Mutating a minibinder against a bacterial universal stress protein

The target is a bacterial universal stress protein: MYAFLKLPQFMLYLTDTGAGLMIKLNKILLPTDFSDFSAYAASFAVSFAVDYKAKLYILHVIELPLGMPGLFKMGATEKELERQTNELVQQELKSASTEDILGTLNYKVAYRQGKPFAEIIKFAQDEGIDMIVMGTRGRTGIESVLLGSTAEKVLRKSPVPVFVVRRPGHRFVVPPVG

The starting minibinder is: MKKRKVWRATIRASDGRRYIVRSSDFSEALDKAFKRAAEIAAQGLKWSIELEGIEETEEEARRHEREGEIEIERER

Every structure described here, and every gain, loss or tie, is a computational estimate rather than a measurement.

Q: What happens with tyrosine in place of Leu30, in the binder's first helix?

A: The mutation is computed to be neutral, and the starting design remains the baseline. Leucine rests against the target's Glu82 and Tyr111, and tyrosine touches the same residues. Elsewhere, the binder's Trp47 picks up contact with the target's Arg112. The position seems to have room for a ring, but this one finds no new partner.

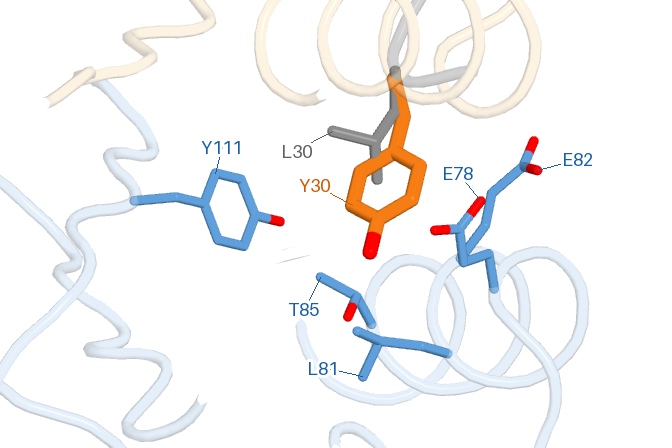
Tyrosine in place of Leu30, near the target's Glu82 and Tyr111, with the old side chain in gray, the new one in orange and target residues in blue. Throughout, dashed lines are the polar contacts of just the one model drawn; the text goes by what most predictions agree on, which may be fewer bonds.

Q: What about arginine in place of Asp31 together with serine in place of Ala41, both in the first helix?

A: This pair is computed to be strongly unfavorable and is dropped. Asp31 sits close to the target's Glu82, acid beside acid. Arginine removes that like-charge pairing but only grazes Glu82. Position 41 trades a faint contact with the target's Leu66 for an equally faint one with Gln113, to which the binder's Trp47 now hydrogen bonds. These contacts do not explain the loss, and neither mutation can be singled out.

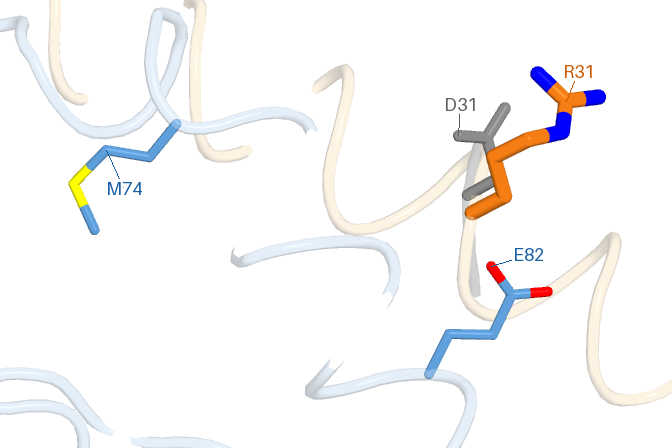
Arginine in place of Asp31, with the target's Met74 and Glu82.

Q: How does the binder fare with histidine in place of Leu30 and arginine in place of Asp31?

A: The combination is computed to be favorable and becomes the baseline. Histidine keeps leucine's contacts with the target's Glu82 and Tyr111, reaches Glu78 and Leu81, and hydrogen bonds to Glu78 and Tyr111. Arg31 replaces the like-charge pairing with a backbone hydrogen bond involving Glu78. The binder also gains hydrogen bonds from Ser27 to the target's Glu82 and from Trp47 to its Gln113.

A small polar ring and a positive charge plausibly suit this acidic target helix better than a hydrocarbon and another acid. The credit is shared, though Arg31 is evidently not harmful in every setting.

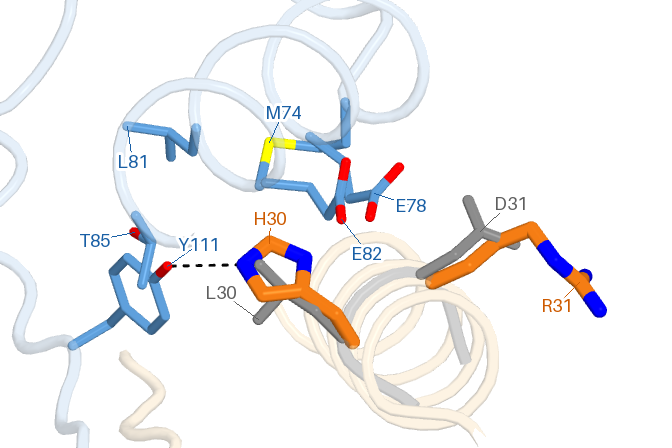
Histidine in place of Leu30 and arginine in place of Asp31, with target residues including Glu78, Leu81, Glu82 and Tyr111.

Q: What does phenylalanine in place of Leu51 do in the binder's third strand?

A: It is computed to be highly unfavorable, so the baseline stands. This strand pairs with a strand of the target. Leu51 hydrogen bonds to the target's Val109, backbone to backbone, while its side chain lies against Val109 and Tyr111. With phenylalanine, the binder can no longer be placed reliably. A rigid aromatic ring may be too bulky for the seam between the strands.

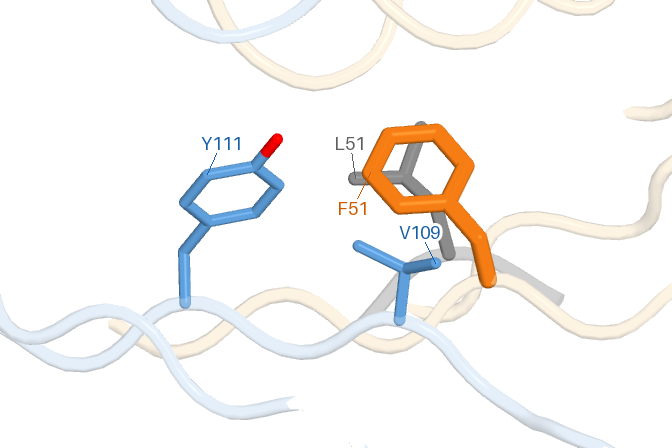
Phenylalanine in place of Leu51, with the target's Val109 and Tyr111.

Q: What follows from leucine in place of Phe34, in the first helix?

A: The computed effect is very unfavorable, and Phe34 stays. Its ring bridges the target's helix, at Met74, Glu78 and Leu81, and its strands, at Ile62 and Tyr111. Leucine touches only the helix, at Glu78, Leu81 and Glu82, and the binder's His30 loses its hydrogen bond and packing with Glu78. Being hydrophobic appears insufficient here, probably because spanning the groove takes the reach of a ring.

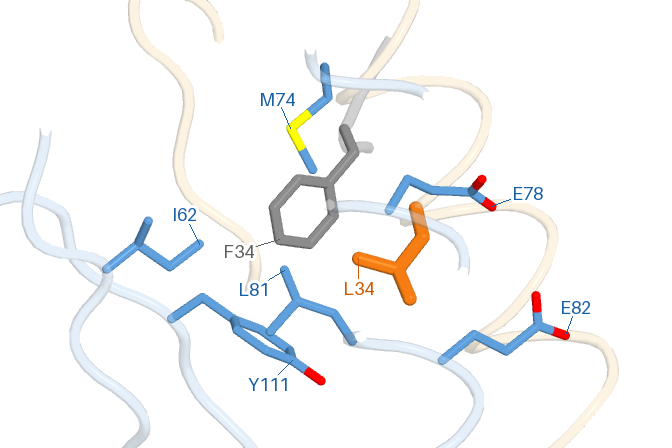
Leucine in place of Phe34, with target residues including Ile62, Met74, Leu81 and Tyr111.

Q: And histidine in place of Phe26 with valine in place of Phe34, both in the first helix?

A: Together they are computed to be severely unfavorable, and neither is kept. In the baseline, Phe26 leans on the target's Glu82 and Phe34 fills the groove beside Tyr111. The variant has no dependable docked structure. Valine is shorter than leucine and less at home in a helix, so trouble at position 34 would fit the previous step, but His26 may contribute too.

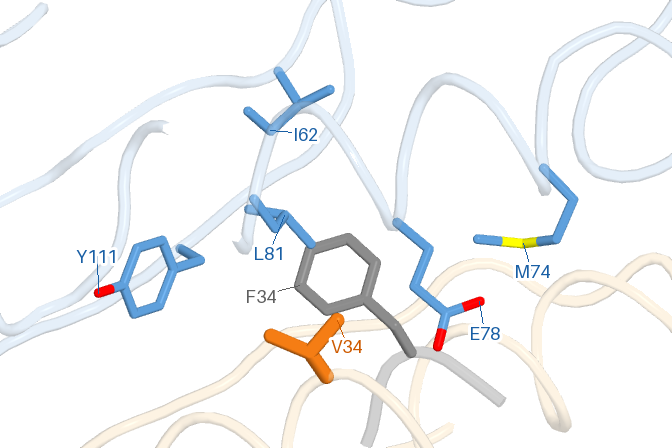
Valine in place of Phe34, with the target's Ile62, Met74, Glu78, Leu81 and Tyr111.

Q: What is the effect of proline in place of Glu50, in the third strand?

A: Proline is computed to be sharply unfavorable and is discarded. Glu50 lies along the target's Lys108 and forms a salt bridge with it, although it also sits near the like-charged Glu127. With proline, the binder's placement becomes uncertain. Proline cannot form that salt bridge, and it lacks the backbone NH and extended shape of a regular strand, so it probably distorts the edge that pairs with the target.

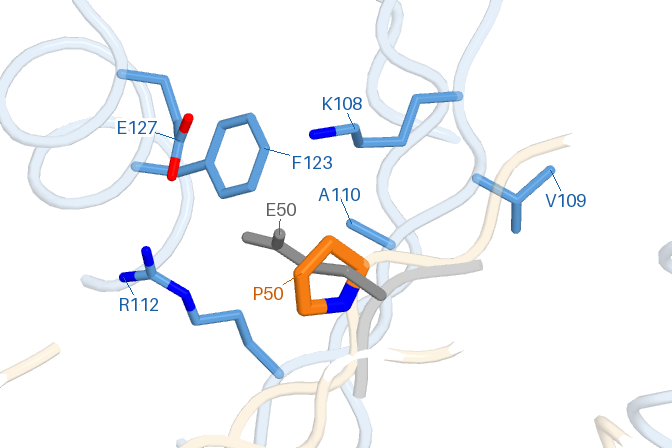
Proline in place of Glu50, with target residues including Lys108 and Glu127.

Q: What comes of phenylalanine in place of His30 plus proline in place of Ala38, both in the first helix?

A: The computed result is unfavorable by a wide margin, and the baseline is unchanged. His30 hydrogen bonds to the target's Glu78 and Tyr111, and Ala38 touches its Met74. The variant yields no trustworthy complex. Phenylalanine cannot make histidine's side-chain hydrogen bonds, and proline tends to kink a helix, so either or both could be responsible.

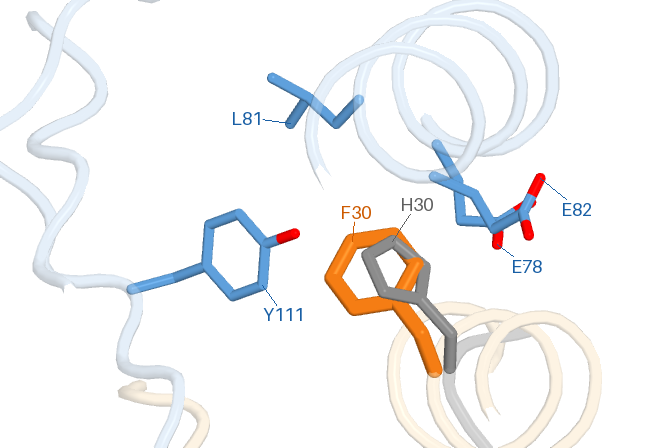
Phenylalanine in place of His30, with the variant laid onto the earlier design's pose beside the target's Glu78, Leu81, Glu82 and Tyr111.

Q: How about isoleucine in place of Leu51, in the third strand?

A: This mutation is computed to be favorable, and it joins His30 and Arg31 in the baseline. Isoleucine keeps the backbone hydrogen bond to the target's Val109 but gives up leucine's packing against Val109 and Tyr111. The binder shifts, and its Phe26 settles against the target's Val89, Gln90 and Val109. The binder's Ser27 loses its hydrogen bond to Glu82, while His30 leaves Glu78 and hydrogen bonds to Glu82 and Tyr111.

Isoleucine branches near the backbone, which suits a strand, and is more compact than phenylalanine. The gain may come from steadying the strand and letting Phe26 find a more hydrophobic seat.

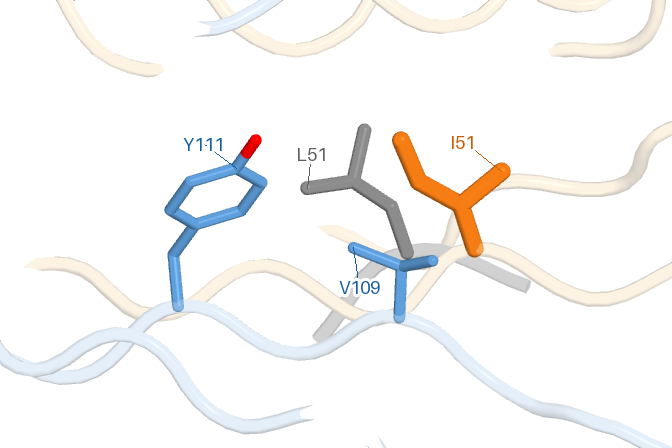
Isoleucine in place of Leu51, with the target's Val109 and Tyr111.

Q: What do leucine in place of Arg17, in the second strand, and phenylalanine in place of Glu55, in the third, do together?

A: They are computed to make no real difference and are not carried forward. Neither position has a lasting contact with the target before or after, so the added hydrophobic surface appears to go unused.

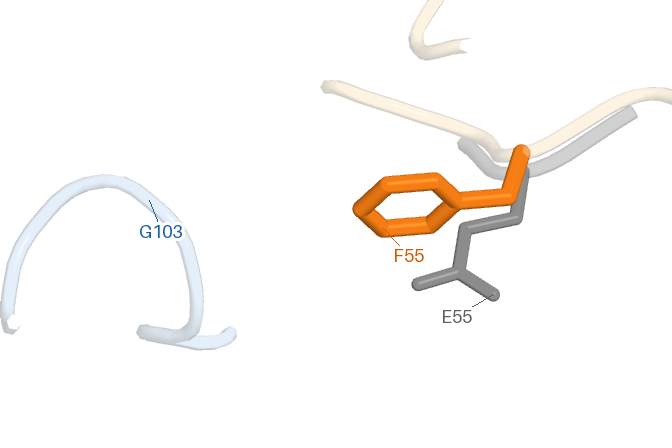
Phenylalanine in place of Glu55, with the target's Gly103.

Q: What happens with arginine in place of Lys46, in the loop before the third strand?

A: The outcome is computed to be neutral, so Lys46 remains. Lysine just brushes the target's Gln113, whereas arginine lies against it and hydrogen bonds to its backbone. An extra bond from a flexible, exposed side chain may be worth little, since water competes for the same partners.

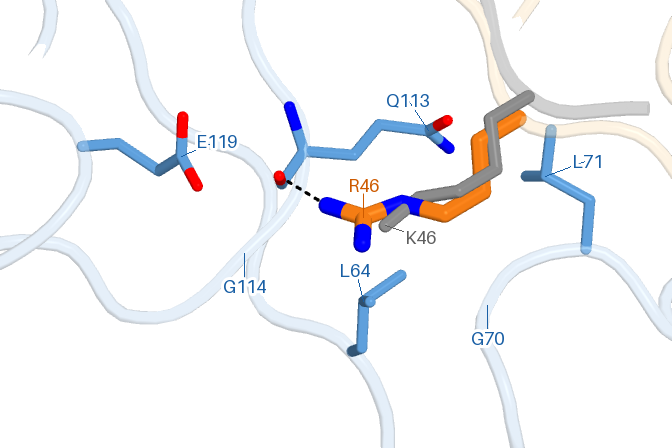
Arginine in place of Lys46, with target residues including Gln113 and Gly114.

Q: And arginine in place of Glu65, in the binder's second helix?

A: The charge reversal is computed to have little effect and is not adopted. Neither side chain engages the target consistently, which probably explains the indifference.

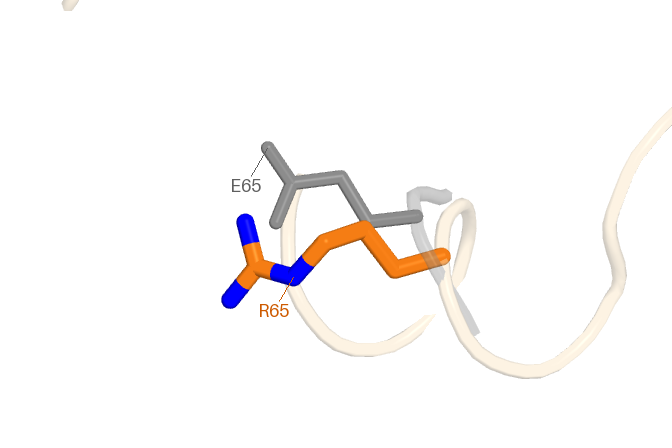
Arginine in place of Glu65, with no target residue close enough to be drawn.

Q: What about leucine in place of His30, restoring the starting residue?

A: The reversal is computed to be strongly unfavorable, and histidine stays. His30 hydrogen bonds to the target's Glu82 and Tyr111 and also nestles against Thr85 and Asn86. With leucine, the binder docks differently, and position 30 meets the target's Phe10, Phe48 and Phe163 instead.

This single mutation shows that histidine matters in the present baseline, likely because its hydrogen bonds help fix the binder's position. Leucine was compatible with the original site in the starting design, so the dependence seems tied to the neighboring Arg31 and Ile51.

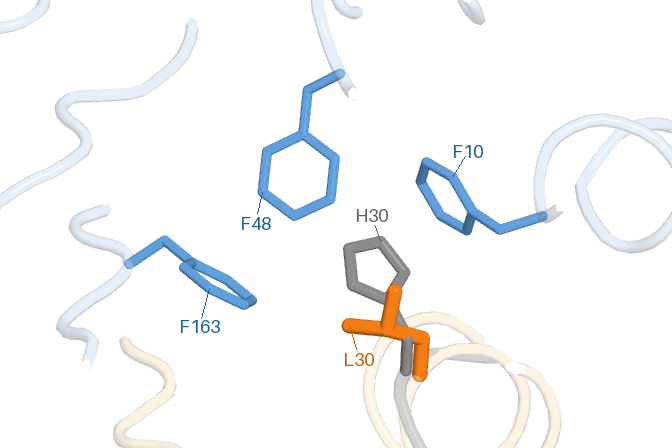
Leucine in place of His30, with the old binder laid onto the new pose beside the target's Phe10, Phe48 and Phe163.

Q: What results from combining leucine in place of Arg17 with arginine in place of Lys46?

A: The pair is computed to be about even with the baseline, which is retained. Position 17, in the second strand, still makes no sustained contact. In the loop, Arg46 again turns a light touch on the target's Gln113 into packing and a hydrogen bond to its backbone, much as it does alone.

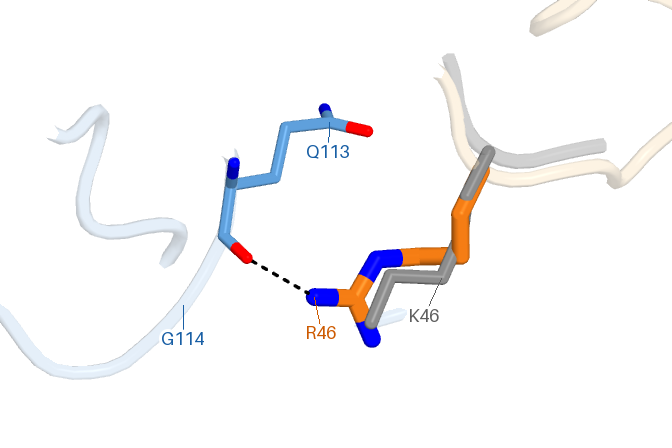
Arginine in place of Lys46, with the target's Gln113 and Gly114.

Q: What does proline in place of Lys5 do in the first strand?

A: It is computed to be markedly unfavorable and is left out. Lys5 only skims the target's Leu102 and Gly103, and proline loses even that. The larger change lies elsewhere: the binder's Phe26 leaves the target's Val89, Gln90 and Val109 for Thr85, and its Ser27 returns to Glu82. Proline may disturb the binder's sheet enough to undo the seating that arrived with Ile51.

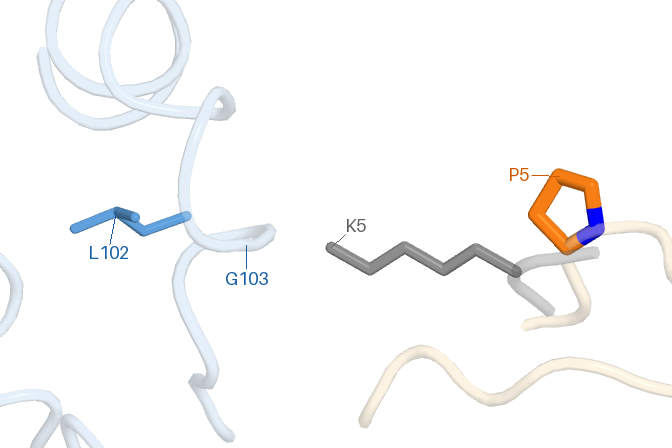
Proline in place of Lys5, with the target's Leu102 and Gly103.

Q: What about alanine in place of Phe34, in the first helix, with aspartate in place of Gly44, in the following loop?

A: These mutations are computed to be very unfavorable, and both are set aside. Phe34 covers the target's Glu78, Leu81, Glu82 and Tyr111, while Gly44 has no regular partner on the target. No convincing docked arrangement emerges for the variant. Losing the ring fits the other results at position 34, but replacing a flexible glycine could also strain the loop.

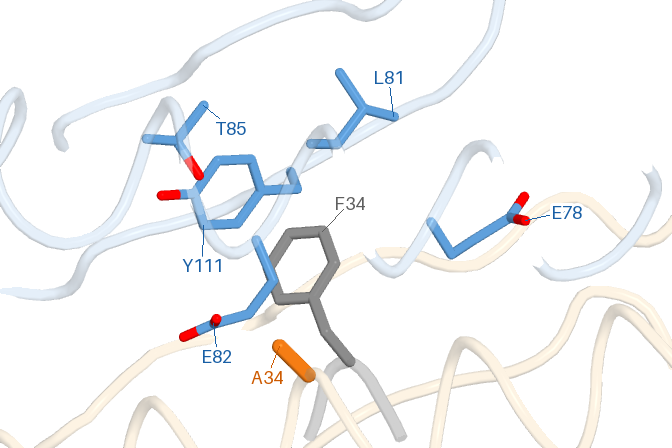
Alanine in place of Phe34, with the variant laid onto the earlier design's pose beside the target's Glu78, Leu81, Glu82, Thr85 and Tyr111.

The best design overall carries histidine in place of Leu30, arginine in place of Asp31 and isoleucine in place of Leu51. It is computed to be favorable relative to the start, and its interface is predicted with confidence.

Its sequence is: MKKRKVWRATIRASDGRRYIVRSSDFSEAHRKAFKRAAEIAAQGLKWSIEIEGIEETEEEARRHEREGEIEIERER

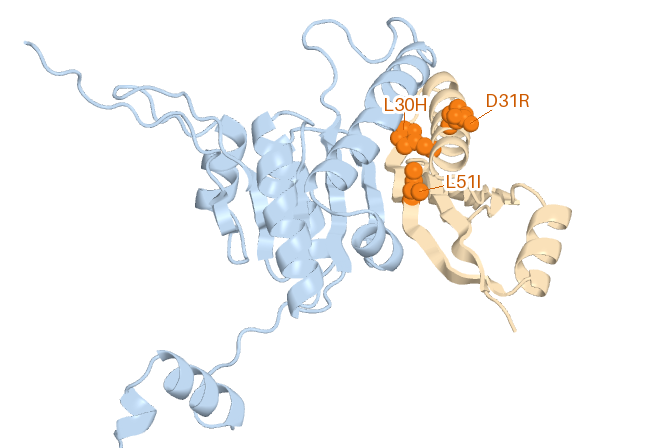
The whole final complex, with the target in pale blue, the binder in pale orange and the side chains that differ from the start as orange spheres.

For this target, the predictions favor a binder that pairs a strand with the target's own and lays a helix alongside it. On the binder's strand, Ile49 and Ile51 make backbone hydrogen bonds to the target's Tyr111 and Val109, with compact, branched isoleucine preferred at 51. The binder's Glu50 and Glu52 form salt bridges with the target's Lys108 and Lys55. Its Trp7 and Trp47 flank the pairing, the first against the target's Tyr107 and the second against Ile62, Glu78 and Gln113, though neither tryptophan was varied.

On the binder's helix, the predictions favor an aromatic ring at 34, against the target's Leu81 and Tyr111, and histidine at 30, hydrogen bonding to Glu82 and Tyr111. The binder's Phe26 sits on the target's Val89 and Val109, and its Ser27 hydrogen bonds to Asn86 and Gln90. Arginine at 31 avoids putting an acid beside the target's Glu82, although its benefit was never isolated.

The predictions argue against smaller side chains at binder position 34, phenylalanine at 51, a return to leucine at 30, and proline in the binder's strands. The mutations tried at 17, 46, 55 and 65 offer no computed advantage.